How does a small protein hold on to a surface made largely of acidic and polar groups? Water already solvates such groups well, so a partner must repay the cost of displacing it. Here a nanobody faces that problem on a helix-hairpin-helix DNA-binding motif class 1 domain-containing protein from Gammaproteobacteria. All structures and outcomes below are computed, and none has been checked by experiment.

Target: MFKHIVMAVALMFAAFTAQAADTIDINQADEQVLASELVGIGPTKAKAIVKHREEHGPFRNADELTEVSGIGEKTVEKIRDKLSFSDESK

Starting nanobody: EVQLQASGGGLVQAGGSLRLSCAASRSLFDFLSMGWYRQAPGKQRELVASIRRSGSTDYPDSVKGRFAISRDNAENTVYLQMNSLKPEDTAVYYCNTIDRRGRAFWGQGTQVTVSS

In silico complex, binder last:
Amino acid sequence: MFKHIVMAVALMFAAFTAQAADTIDINQADEQVLASELVGIGPTKAKAIVKHREEHGPFRNADELTEVSGIGEKTVEKIRDKLSFSDESK
Amino acid sequence: EVQLQASGGGLVQAGGSLRLSCAASRSLFDFLSMGWYRQAPGKQRELVASIRRSGSTDYPDSVKGRFAISRDNAENTVYLQMNSLKPEDTAVYYCNTIDRRGRAFWGQGTQVTVSS
């Protein structure tokens, strides 16, 4: 019974495919991932992001990234849809 | 490479309960954390529960005491037990996992509708 329910649910999920793009968790990603995955974020800005979250706690939303030196609204708008925000920074 | 399948949503009356499941295609020990998020129409996606590899959990005040995240490492499945449901809990619920590099992988949503 449980197997058949799972199989039926799996077939229905074929019509609701997950969005292709995964995200980068701004609070958990290491410097190398930030620099390689986020347009407009190079090694210097990636280091500044990590330092900011260590000192001030996790980012709650994309707009808070503008508090990091060298990151303005234009950069935030480019990457906003690529970000997610866990509740704990690393 | 990482596939997540969320299920268990549905229609329930206020005060009722639902249990959501999220089956992962890989061992849960491969991830730093797993979480449940929800998104209501016109709102941004918000975290409602997280569980770390250590087993420690976190919840926002809006669901604390009503929702409980848990996992079954043998079945590579994460659960969300939702009790005392309210109409404001109506949303599409998504599970995610975060790998050791901070990349997040998402399942498709499952609709939860709480009628008054």
């Amino acid at each position: 019974m449980f197997k058949h329910i799972v199989m039926a649910v799996a077939l229905m999920f074929a019509a609701f495919t997950a969005q292709a793009a995964d995200t980068i968790d701004i609070n958990q990603a290491d410097e190398q991932v930030l620099a390689s995955e986020l347009v407009g974020i190079g090694p210097t800005k990636a280091k500044a992001i990590v330092k900011h979250r260590e000192e001030h706690g996790p980012f709650r939303n994309a707009d808070e990234l503008t508090e990091v030196s060298g990151i303005g609204e234009k950069t935030v708008e480019k990457i906003r849809d690529k970000l997610s925000f866990s509740d704990e920074s690393k | 490479e990482v596939q997540l399948q969320a299920s268990g949503g549905g229609l329930v009356q206020a005060g009722g309960s639902l249990r959501l499941s999220c089956a992962a295609s890989r061992s849960l020990f491969d991830f730093l954390s797993m979480g449940w998020y929800r998104q209501a129409p016109g709102k941004q996606r918000e975290l409602v529960a997280s569980i770390r590899r250590s087993g420690s959990t976190d919840y926002p005040d809006s669901v604390k005491g009503r929702f409980a995240i848990s996992r079954d490492n043998a079945e590579n499945t994460v659960y969300l037990q939702m009790n005392s449901l309210k109409p404001e809990d109506t949303a599409v619920y998504y599970c995610n996992t975060i790998d050791r590099r901070g990349r997040a992988f998402w399942g498709q949503g499952t609709q939860v509708t709480v009628s008054s």

Numbering runs sequentially along each chain, without an antibody scheme. Mutations are always in the binder, and each round is compared with the parent, the best design so far.

## Round 1

Binder Arg52 in CDR2 forms a salt bridge with target Glu88. In CDR3, Gly102 and Ala104 make backbone hydrogen bonds with target Asp25 and Thr23, while Phe105 grazes target Asp22. Would tyrosine in place of Arg52, glutamine in place of Gly102, histidine in place of Ala104 and lysine in place of Phe105 change binding?

Prediction: Yes, binding looks far weaker. No reliable pose emerges, and no single mutation can be blamed.

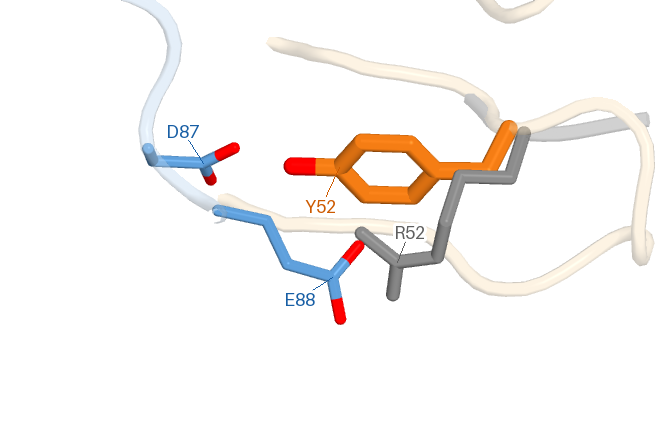
Tyrosine in place of Arg52 near target Asp87 and Glu88, with the old side chain gray, the new one orange and target residues blue. Only one of the repeated predictions is pictured each time, with dashes for its possible hydrogen bonds; the text follows the consensus of the predictions, so the two can differ.

## Round 2

Would phenylalanine in place of Gly102, the backbone partner of target Asp25, make the binder better on its own?

Prediction: Probably not; it looks much worse, with no dependable placement. Glycine may allow a close approach or a backbone conformation that a side chain obstructs.

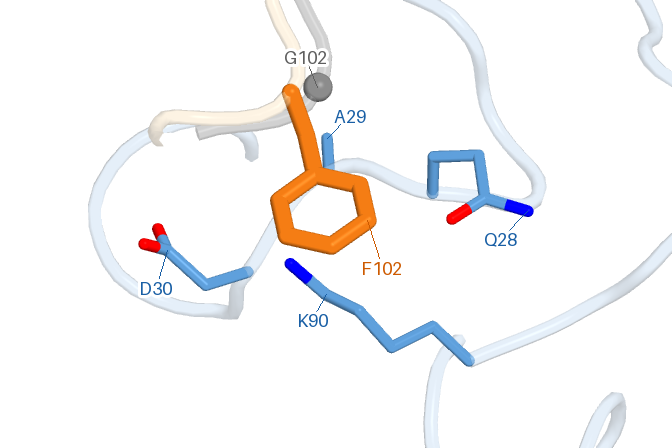
Phenylalanine in place of Gly102, with target Gln28, Ala29 and Asp30.

## Round 3

Binder Ser50 brushes target Asp87, Ile98 rests against target Asp25 and Gln28, and Arg100 has a backbone hydrogen bond to target Lys90. Would a variant with arginine in place of Ser50, glutamate in place of Ile98, tyrosine in place of Arg100 and glutamate in place of Gly102 outcompete the parent?

Prediction: No, plausibly it would lose badly. The complex is left uncertain. Losing the glycine could suffice, though adding acids near target Asp25 may also hurt.

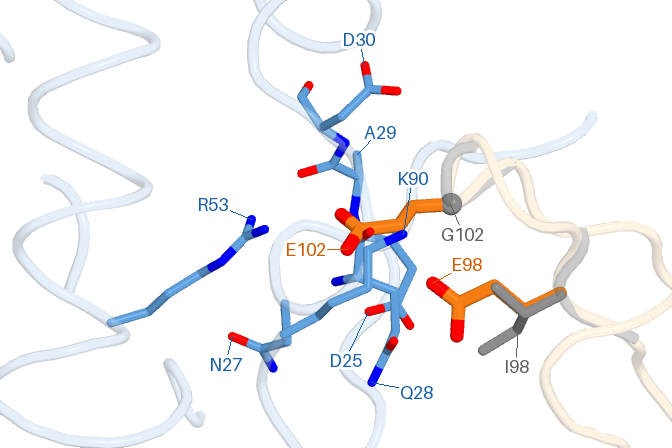
Glutamates in place of Ile98 and Gly102, with target Asp25, Gln28 and Asp30.

## Round 4

Binder Leu32 in CDR1 skims target Gln28 and Lys90, and Asp58 in CDR2 lies near the like-charged target Asp87. Arg101 binds target Asp30 through backbone and salt bridge, and leans on target Val33. Would serine in place of Leu32, glycine in place of Asp58, lysine in place of Arg101 and serine in place of Gly102 hurt the grip?

Prediction: Yes, it would weaken binding greatly, leaving no convincing pose. Even serine may be too much at 102, but this combination cannot establish that.

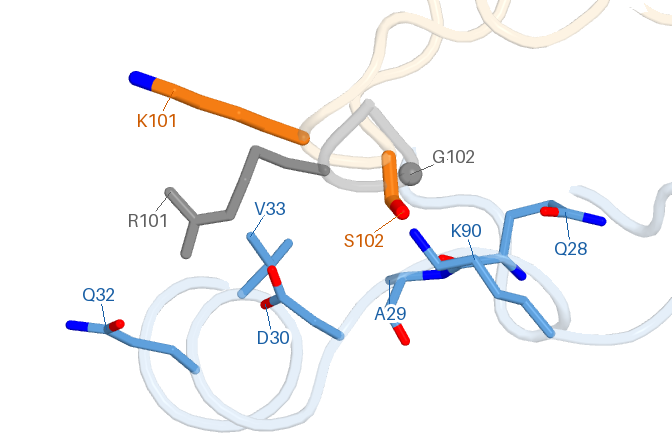
Lysine in place of Arg101 and serine in place of Gly102, with target Gln28, Asp30 and Val33.

## Round 5

Binder Asp99 has no lasting contact, while Arg52, Asp58 and Ala104 face target Glu88, Asp87 and Thr23. Would leucine in place of Arg52, tyrosine in place of Asp58, glycine in place of Asp99 and threonine in place of Ala104 alter binding?

Prediction: Yes, it should be far weaker. No trustworthy pose appears even with Gly102 intact. A lost salt bridge or disturbed CDR3 backbone could be responsible.

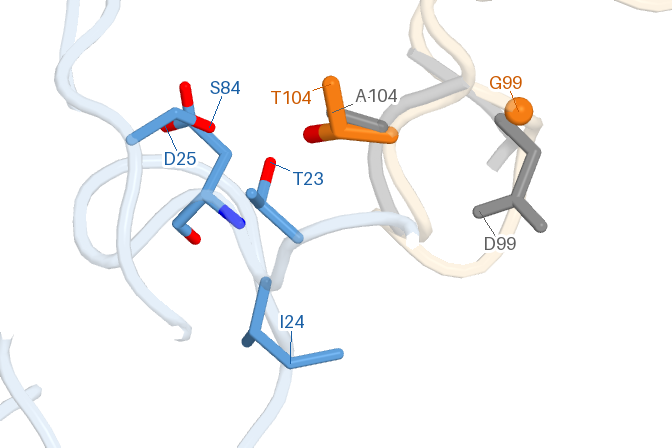
Glycine in place of Asp99 and threonine in place of Ala104, with target Thr23, Ile24 and Asp25.

## Round 6

Would glutamate in place of Leu32, which hardly reaches target Gln28 and Lys90, improve the binder?

Prediction: Probably, yes, and by a wide margin. Glu32 lies against target Lys90. Opposite charges may help, but no salt bridge appears, and this contact hardly explains so large a gain. The variant becomes the parent.

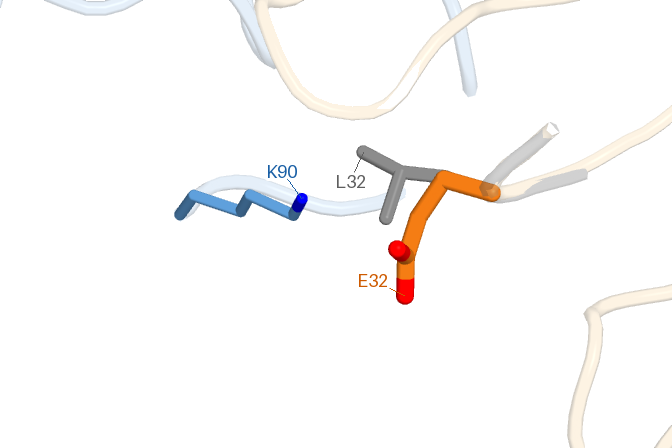
Glutamate in place of Leu32, with target Lys90.

## Round 7

Binder Gly102 still pairs with the backbone of target Asp25. Would the variant with valine in place of Gly102 outcompete the new parent?

Prediction: No, plausibly it would lose heavily, finding no secure pose. A second isolated substitution here reinforces the inference that the position leaves little room for a side chain.

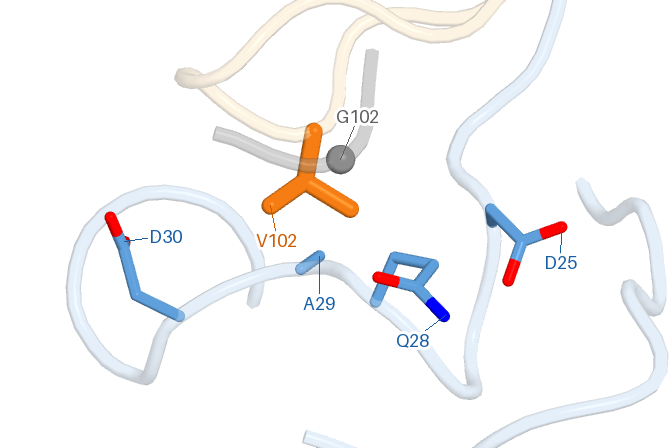
Valine in place of Gly102, with target Asp25, Gln28 and Asp30.

## Round 8

Binder Arg100 now only grazes target Lys90, and Arg101 engages target Asp30 and Val33. Ala104 pairs with the backbone of target Asp22 and Thr23, and Phe105 rests on target Gln19 and Ala21. Would glutamate in place of Arg100, valine in place of Arg101, phenylalanine in place of Ala104 and histidine in place of Phe105 hurt the grip?

Prediction: Yes, it would weaken binding severely, with no credible placement. Stripping positive charge and adding bulk to the paired backbone are both possible causes.

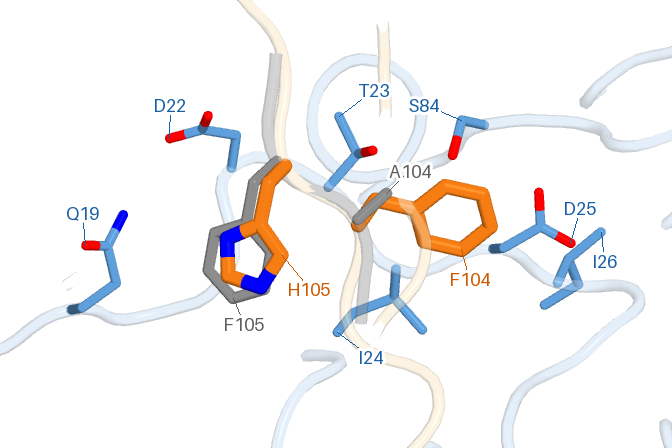
Phenylalanine in place of Ala104 and histidine in place of Phe105, with target Gln19, Asp22 and Thr23.

## Round 9

Would tyrosine in place of Asp58, the acidic neighbor of target Asp87, change binding when made alone?

Prediction: Yes, binding looks stronger. Tyr58 lies against target Asp87, probably replacing repulsion with a broad contact, although Glu32 loses touch with target Lys90. The mutation is carried forward; its companions in round 5 evidently masked its value.

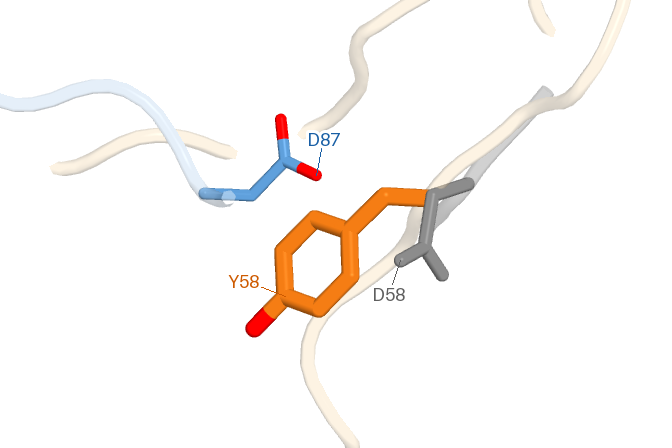
Tyrosine in place of Asp58, with target Asp87.

## Round 10

Binder Arg103 touches target Ala21 and forms a salt bridge with target Glu37. Would lysine in place of Arg103 make the binder better?

Prediction: Probably not; it looks far worse. The pose shifts, and Lys103 only brushes target Thr23, Ile24, Val33 and Glu37. Backbone bonds form at binder Arg100 and Arg101, but Ala104 loses its bond to target Asp22. In this parent, the shorter side chain apparently cannot maintain the salt bridge.

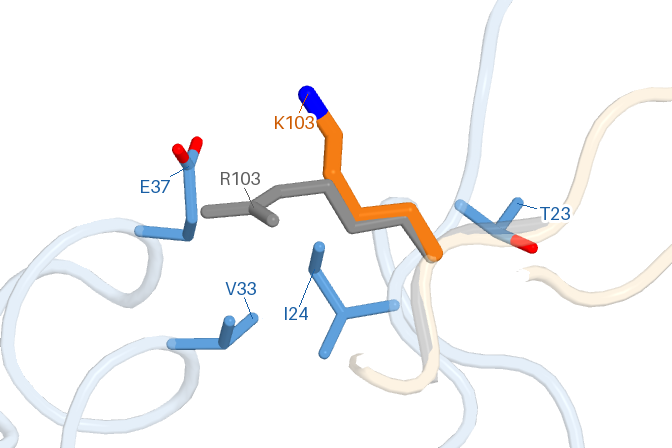
Lysine in place of Arg103, with target Ile24, Val33 and Glu37.

## Round 11

Binder Glu32 has no steady partner, Arg52 bridges target Asp87 and Glu88, Arg103 bridges target Glu37, and Phe105 rests on target Gln19 and Ala21. Would a variant with aspartate in place of Glu32 and lysines in place of Arg52, Arg103 and Phe105 outcompete the parent?

Prediction: Yes, plausibly it would. Salt bridges link Asp32 to target Lys90, Lys52 to target Asp87, Lys103 to target Glu37 and Lys105 to target Asp22. Better charge matching is a likely reason, though no mutation earns individual credit. Lysine at 103 seems to depend on its surroundings. All four are carried forward.

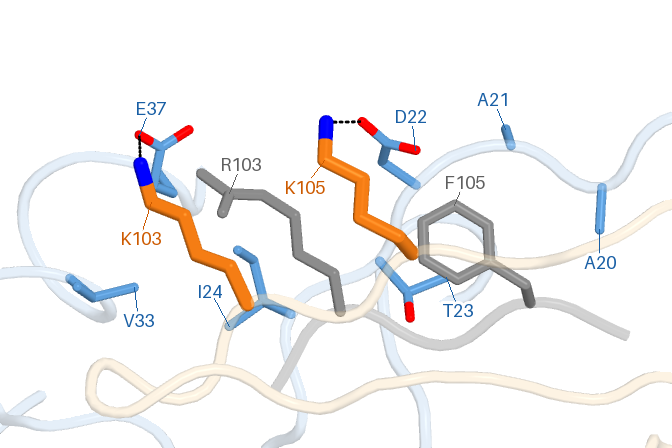
Lysines in place of Arg103 and Phe105, with target Asp22, Val33 and Glu37.

## Round 12

Would histidine in place of Tyr58, which lies against target Asp87, hurt the grip?

Prediction: Yes, it would weaken binding. His58 gains a hydrogen bond to target Asp87, but binder Lys52 switches its salt bridge to target Glu88, and framework Leu47 leaves target Ser86. The larger ring may organize this patch better.

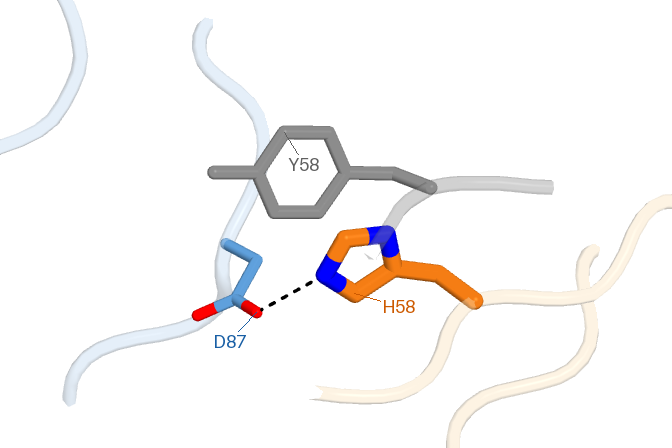
Histidine in place of Tyr58, with target Asp87.

## Round 13

Binder Arg101 holds target Asp30 by backbone bond and salt bridge, and covers target Val33. Would glycine in place of Arg101 change binding?

Prediction: Yes, binding looks weaker. Gly101 makes only glancing contact with target Gln28, Ala29, Asp30 and Val33, suggesting that arginine's charge and length help secure the loop.

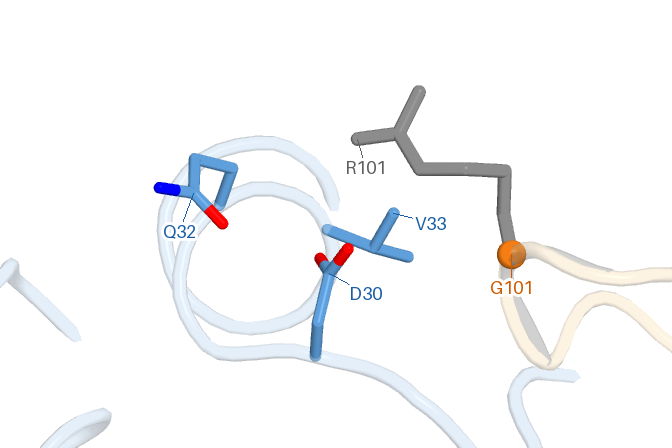
Glycine in place of Arg101, with target Asp30, Gln32 and Val33.

## Round 14

Would leucine in place of Tyr58, again the partner of target Asp87, improve the binder?

Prediction: Probably not; it looks much worse. Leu58 touches target Asp87 and Glu88, but binder Ser50 and Lys52 lose their bonds to Asp87, with Lys52 turning to Glu88. Leu47 again leaves target Ser86. A branched hydrocarbon probably suits these acids less than a flat, polar ring.

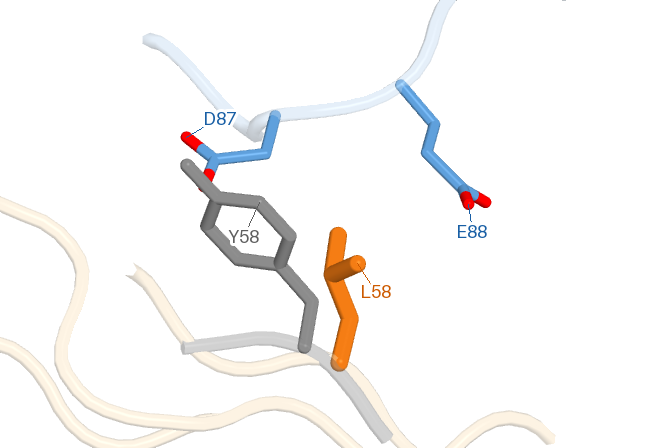
Leucine in place of Tyr58, with target Asp87 and Glu88.

## Round 15

Binder Ser50 hydrogen-bonds to target Asp87, while Arg101, Gly102 and Ala104 pair with the backbone of target Asp30, Asp25 and Thr23. Would a variant with alanine in place of Ser50, tryptophan in place of Arg101, leucine in place of Gly102 and glycine in place of Ala104 outcompete the parent?

Prediction: No, plausibly it would lose by a long way, and its placement is unresolved. Replacing Gly102 is the leading suspect, though it is not isolated here.

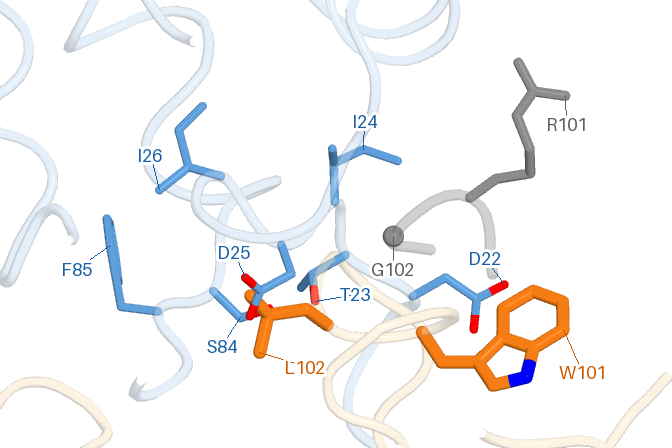
Tryptophan in place of Arg101 and leucine in place of Gly102, with target Thr23, Ile24 and Asp25.

## Round 16

Would aspartate in place of Ser50, which hydrogen-bonds to target Asp87, hurt the grip?

Prediction: No, binding should hold about steady. Asp50 puts a like charge beside target Asp87, and the contacts do not explain why this is tolerated. The parent is retained.

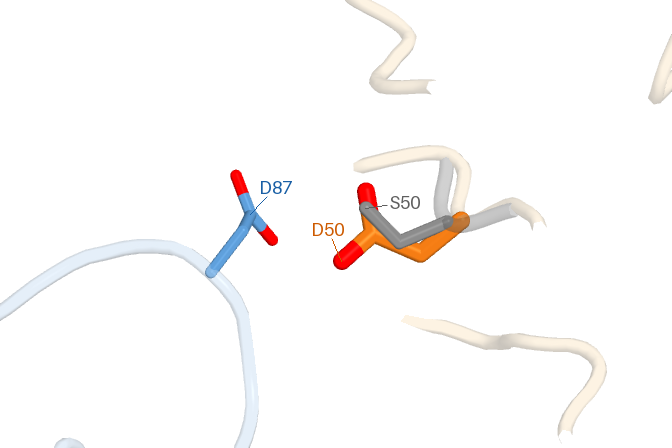
Aspartate in place of Ser50, with target Asp87.

## What the target asks of a binder

The best design comes from round 11 and carries Asp32, Lys52, Tyr58, Lys103 and Lys105. Its modelled interface is confident, and it is predicted to bind far better than the starting nanobody.

Final nanobody: EVQLQASGGGLVQAGGSLRLSCAASRSLFDFDSMGWYRQAPGKQRELVASIKRSGSTYYPDSVKGRFAISRDNAENTVYLQMNSLKPEDTAVYYCNTIDRRGKAKWGQGTQVTVSS

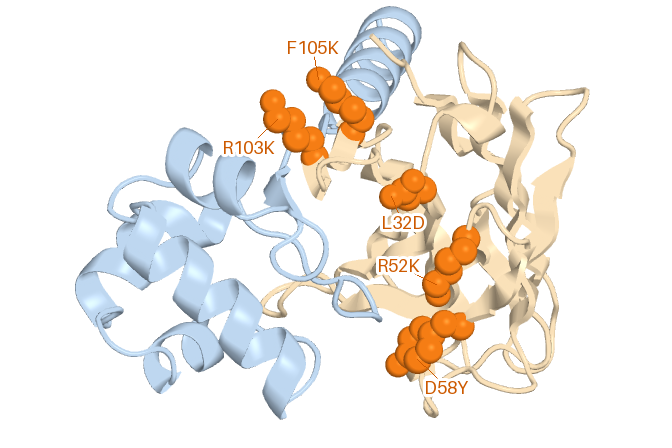
The final complex, with the target pale blue, the binder pale orange and side chains that differ from the start as orange spheres.

The predictions favor a CDR3 whose backbone pairs with the target: binder Arg101 with Asp30, Gly102 with Asp25 and Ala104 with Thr23. Binder Ile98 adds contact with target Asp25 and Gln28, and framework Trp106 lies against target Ala20, Asp22, Thr23 and Ser84.

Around this core they favor complementary charges: positive side chains at binder positions 52, 101, 103 and 105 facing target Asp87, Asp30, Glu37 and Asp22, and an acid at binder position 32 facing target Lys90. At binder position 58, tyrosine does better than aspartate, histidine or leucine, while position 50 accepts serine or aspartate.

Above all, the predictions argue against replacing Gly102. They also discourage removing the side chain of Arg101 or exchanging Arg103 for lysine on its own. Enlarging Ala104 merits caution, although it was tried only alongside other mutations.